# Shaping a minibinder for an RES domain-containing protein

A binder at this site had to bury leucine and isoleucine side chains that lay among histidines, acidic groups and backbone atoms needing polar partners. The surface, formed by a helix and neighbouring loops, belonged to an RES domain-containing protein from Gammaproteobacteria.

Target sequence: MLYAVEFLTNPRLRDEVGNIRLVPPEERIYGNGASWSMAAFTHLPVDGRGGCFNRDFGIYYCAADKVVAIAESSFHRARFLRESRIDRTTQEMRVIRAQLGPVILHDVRHLDGDAIYDPNDYREGQQLGYGLRDAKSYGVRYRSVRAKGECYGVMRPKALSDAIHWHYLRYHYDQGMIVEVESLDGSGRG

Starting 64-residue minibinder: MTREEARRRVEEFFDSGGDYSREEREAVLADAIRASGVQTNINPAELSDDDIRAYLRLYLWLLR

The binder's loop at residues 38–42 ran alongside the target's loop around His106, while its third helix lay against the target's helix from Glu124 to Ala135. Each mutant was compared with the best design so far, called the reference. All structures and binding changes were computed, not measured.

## 1. L62V

Leu62, in the binder's third helix, grazed the target's Leu111 and Leu128. With L62V, the complex was predicted to form less readily. No reliable pose emerged. Valine is shorter and less suited to helices, and either property might have mattered.

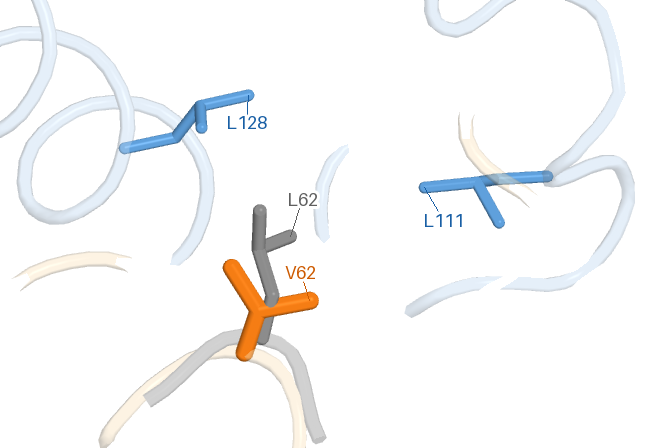
L62V near target Leu111 and Leu128, with the old side chain gray, the new one orange and target residues blue. The close-ups each come from a single predicted structure, whose polar contacts are dashed; only those that persist from model to model count as bonds in the text.

## 2. Y59T

Tyr59, in the same helix, lightly touched the target's His106. Given Y59T, the binder was expected to bind worse. The model could not place it confidently. Threonine retained a hydroxyl, but probably held it too near the backbone to reach the histidine.

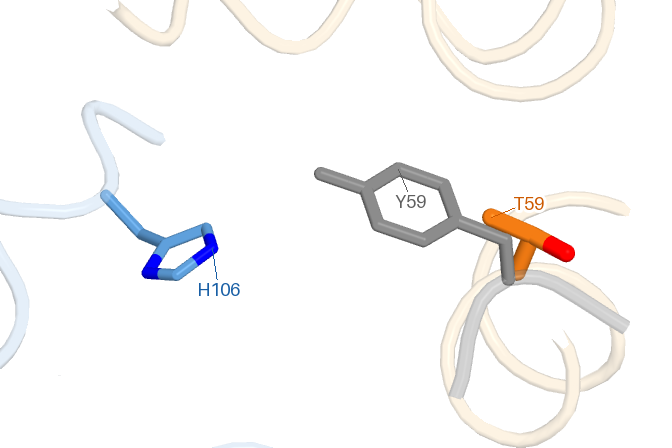
Y59T near target His106.

## 3. Q39E

The binder's loop residue Gln39 paired its backbone with the target's Asp107, rested against Asp107 and His110, and hydrogen-bonded to His110. For predicted binding, Q39E was inconsequential, and the reference stayed. The backbone bond survived, although the His110 contacts disappeared and the new carboxylate lay near Asp107's like charge. Elsewhere, binder Val38 reached target Val108, while binder Arg64 lost its salt bridge to Asp114. The backbone seemed to matter more than the side chain.

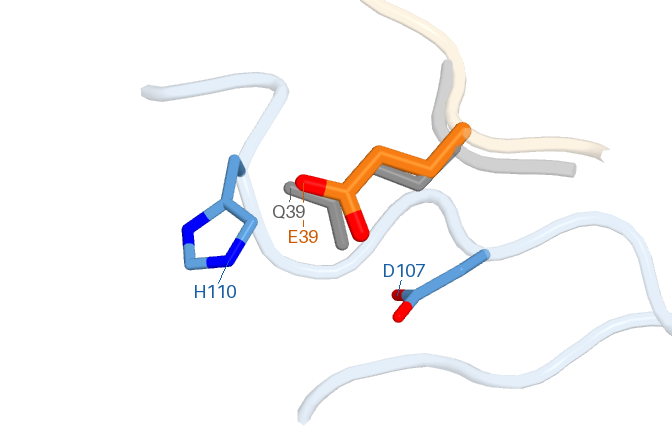
Q39E with target Asp107 and His110.

## 4. W61Y

Trp61, in the third helix, lay across the target's Glu124, Gln127 and Leu128. Under W61Y, the modelled interaction was disfavoured. Its geometry was uncertain, but the smaller ring probably covered less of this patch than the indole had.

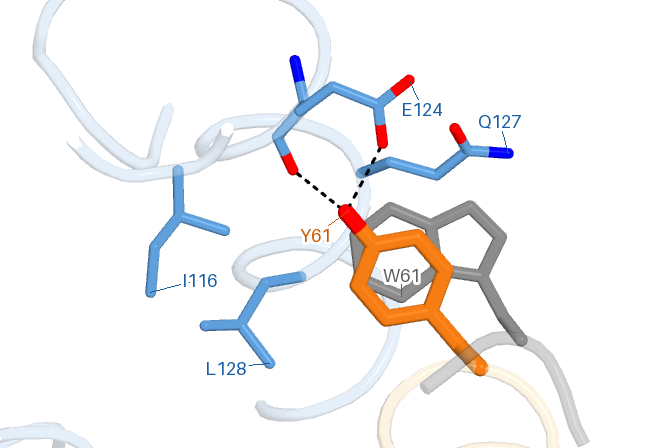
W61Y with target Ile116, Glu124, Gln127 and Leu128.

## 5. A54P

Ala54, earlier in the third helix, touched the target's Ala135. The model estimated that A54P greatly boosted binding, and this mutant became the reference. Proline contacted both Asp134 and Ala135. In the binder's loop, Val38 gained contacts with target Val108 and Leu111, and Ile42 with Ile104, while Thr40 lost its hydrogen bond to the Leu105 backbone. Proline often disrupts helices, but here its ring may have fitted the end of the target helix and adjusted how the binder sat.

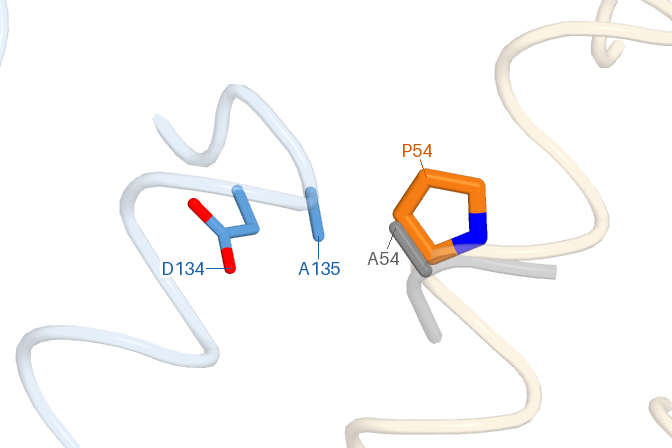
A54P with target Asp134 and Ala135.

## 6. I42L

Ile42, in the binder's loop, now leaned on the target's Ile104. With I42L, the complex was predicted to form more readily, and the swap joined A54P in the reference. Leucine kept that contact, while binder Thr40 regained its bond to the Leu105 backbone and Asn41 bonded to the backbones of Val103 and Leu105. Binder Val38, Asp51 and Leu58 lost their respective contacts with Val108, Lys136 and His106. Moving the side-chain branch outward may have let the two loops align better.

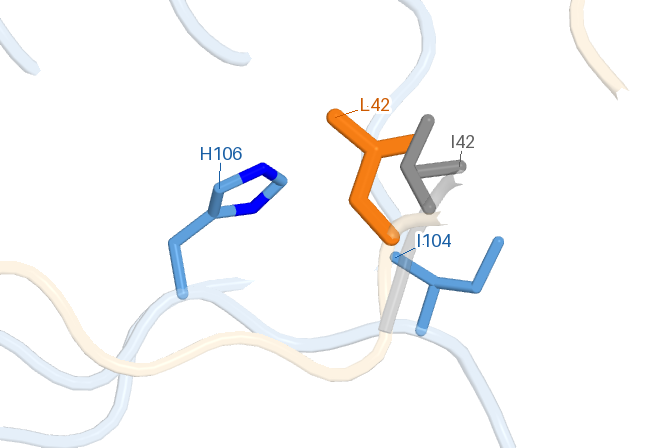
I42L with target Ile104 and His106.

## 7. Q39R

In this reference, binder Gln39 retained its backbone bond to Asp107 and touched His110. Given Q39R, the binder was expected to bind about as well, so glutamine stayed. Arginine preserved both interactions and lay against Asp107, but also approached the target's positive Arg109. Attraction and repulsion may have offset each other.

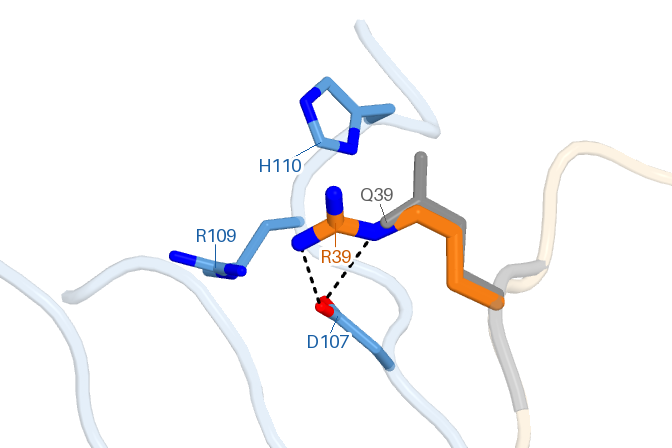
Q39R with target Asp107, Arg109 and His110.

## 8. Y59F

The binder's Tyr59 rested against the target's His106. For predicted binding, Y59F was very harmful. No dependable pose was found. Because phenylalanine lacks only the hydroxyl, the result implicated that group, although the reference's contacts did not show why it mattered.

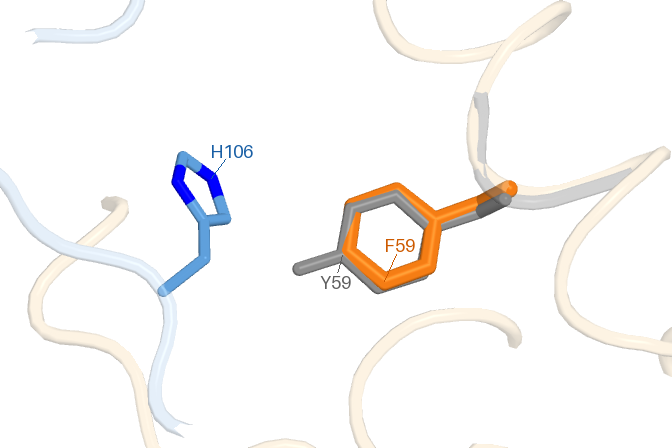
Y59F, laid onto the earlier design's pose, with target His106.

## 9. Y55Q

Tyr55, in the third helix, contacted the target's His106 and Ala135. Under Y55Q, the modelled interaction was essentially unaffected, and tyrosine was retained. Glutamine hydrogen-bonded to His106 and the Ala135 backbone while still touching Ala135. The three contacts lost with I42L returned, but binder Val38 left His106, and Trp61 left Ile116 and Glu124. Polar bonding apparently compensated for aromatic packing.

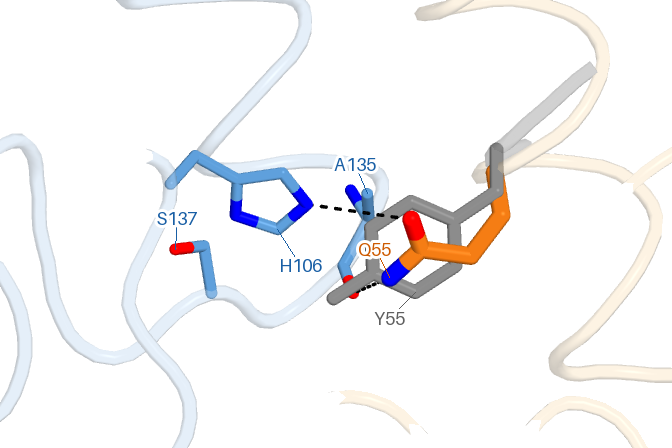
Y55Q with target His106, Ala135 and Ser137.

## 10. L58P

The binder's Leu58 sat against Gly131 and Leu132 of the target helix. The model estimated that L58P greatly diminished binding. It offered no trustworthy placement. Proline probably both distorted the third helix and emptied the space that leucine had filled over glycine. Unlike position 54, this position did not accommodate the ring.

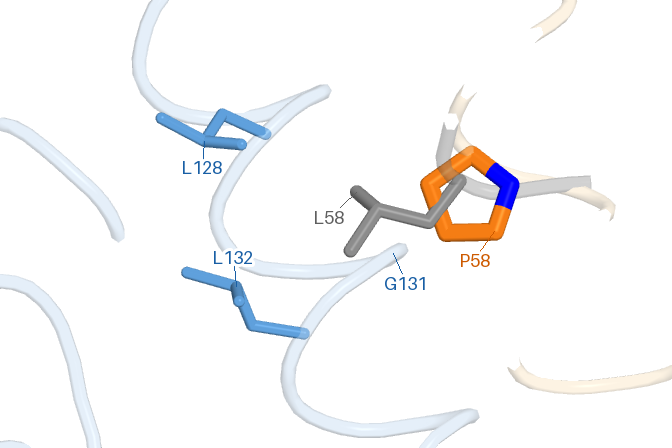
L58P, laid onto the earlier design's pose, with target Leu128, Gly131 and Leu132.

## 11. V38A

Val38, in the binder's loop, pressed against the target's His106. With V38A, the complex was predicted to form far less readily. The binder's position became uncertain, suggesting that a lone methyl group was too small to secure the loop.

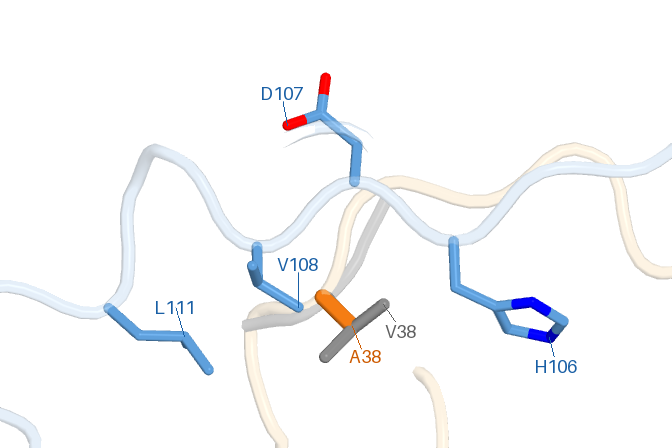
V38A, laid onto the earlier design's pose, with target His106, Asp107, Val108 and Leu111.

## 12. Q39K

Binder Gln39 still made its backbone bond to Asp107 and its contact with His110. Given Q39K, the binder was expected to bind no differently, leaving the reference unchanged. Lysine reproduced both interactions. Tolerance of either charge again pointed to the backbone as this residue's main contribution.

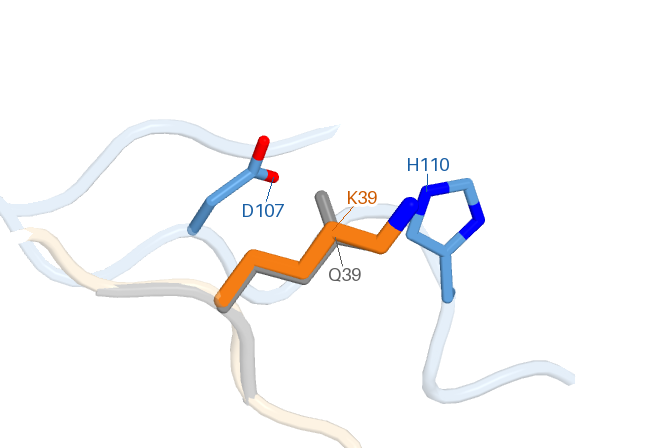
Q39K with target Asp107 and His110.

## 13. V38R

The reference's Val38 provided a compact, nonpolar contact with target His106. For predicted binding, V38R was severely harmful. The binder adopted a different pose, in which arginine touched Leu111 and Asp114 and formed salt bridges with Asp114 and Glu124. These evidently did not compensate for the original fit. Together with V38A, this suggested a need for a nonpolar side chain of about valine's size.

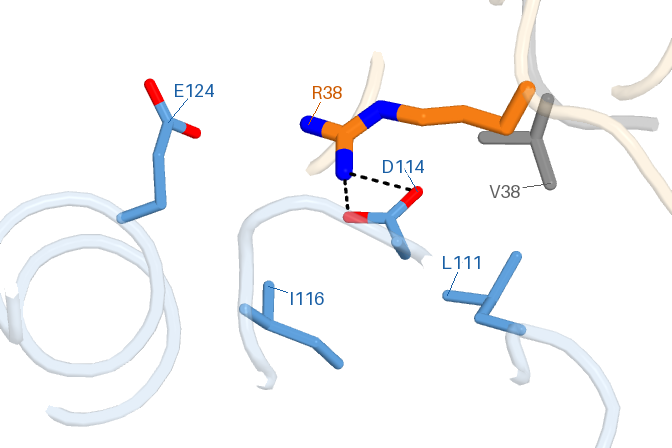
V38R, with the old binder laid onto the new pose, near target Leu111, Asp114, Ile116 and Glu124.

## 14. W61L

Binder Trp61 now spanned the target's Ile116, Glu124, Gln127 and Leu128. Under W61L, the modelled interaction was strongly disfavoured. No convincing complex was obtained. Since tyrosine had also fallen short, neither hydrophobicity nor aromaticity alone seemed sufficient, and the indole's breadth probably mattered.

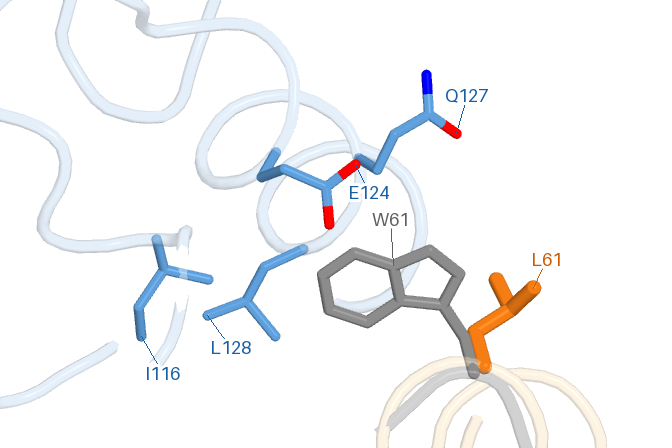
W61L, laid onto the earlier design's pose, with target Ile116, Glu124, Gln127 and Leu128.

## 15. N41G

Asn41, in the binder's loop, touched target Ile104 and hydrogen-bonded to the backbones of Val103 and Leu105. The model estimated that N41G boosted binding, and the swap entered the reference alongside I42L/A54P. Glycine only brushed Ile104 and Leu105, and binder Leu42 lost its Ile104 contact. These losses did not explain the gain, though glycine's conformational freedom may have relieved strain in the loop.

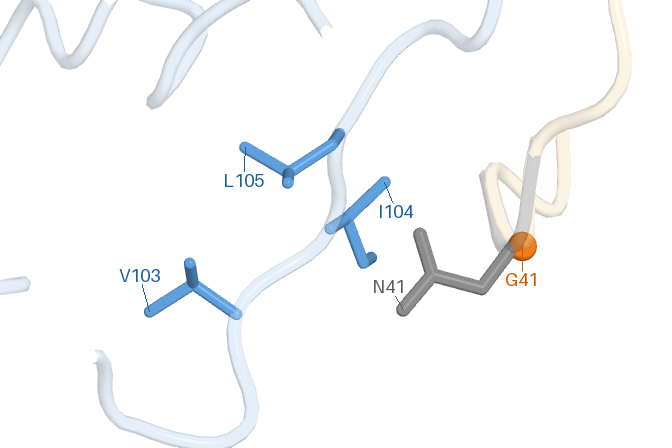
N41G with target Val103, Ile104 and Leu105.

## 16. Y59F

In the new reference, binder Tyr59 both touched target His106 and hydrogen-bonded to it. With Y59F, the complex was predicted to form far less readily. Phenylalanine merely skimmed the histidine, while binder Leu42 lost contact with His106 and Leu58 with Leu132. All the swaps here were consistent with a need for a hydroxyl held at the reach of an aromatic ring.

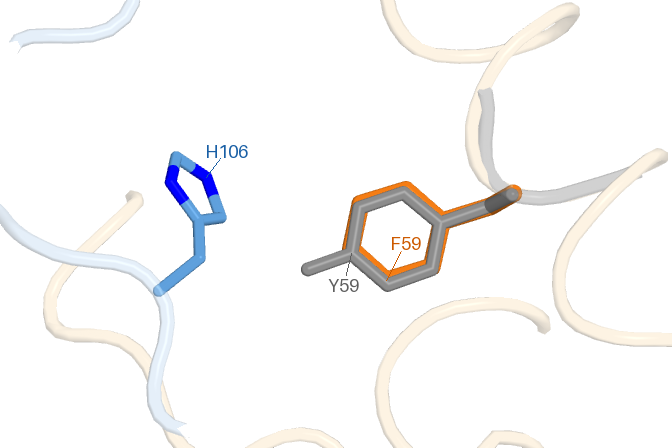
Y59F with target His106.

## 17. Q39R

Binder Gln39 now touched Asp107 and His110, hydrogen-bonding to the backbone of the former and to the latter. Given Q39R, the binder was expected to bind much as before, and the reference stood. Arginine maintained all these interactions while again approaching target Arg109, so its charge brought no apparent advantage.

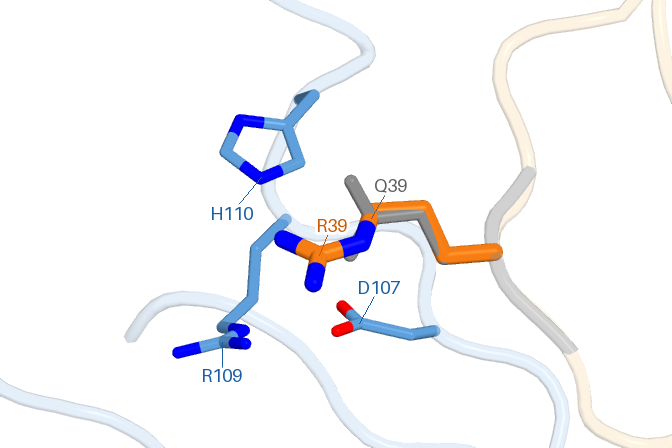
Q39R with target Asp107, Arg109 and His110.

## The resulting design and the target's preferences

The best design carried N41G/I42L/A54P. It had a confidently modelled interface and was predicted to bind far better than the starting binder.

Final sequence: MTREEARRRVEEFFDSGGDYSREEREAVLADAIRASGVQTGLNPAELSDDDIRPYLRLYLWLLR

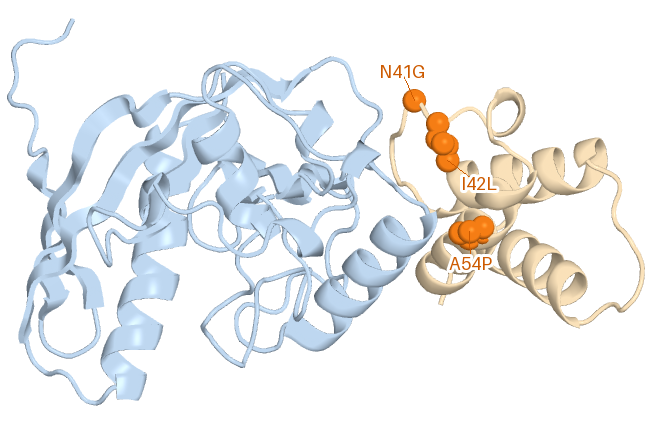
The final complex, with the target pale blue, the binder pale orange and side chains differing from the start as orange spheres.

The predictions favoured a binder that surrounded the target's His106, with compact, nonpolar Val38 and Leu42 from the loop and hydroxyl-bearing Tyr59 from the helix. Position 55 accepted tyrosine or glutamine. The loop was also held by hydrogen bonds from Gln39 and Thr40 to the target backbone, with glycine preferred to asparagine at 41 and side-chain charge mattering little at 39.

Against the target helix, the predictions favoured proline at binder position 54, leucine at 58 and 62, and the broad ring of Trp61. Arg64 paired with target Asp114 and Glu124, but its importance was not tested directly. The changes to avoid were shrinking residues 38, 61 or 62, removing Tyr59's hydroxyl or ring, placing proline at 58, and introducing arginine at 38, even though it offered salt bridges.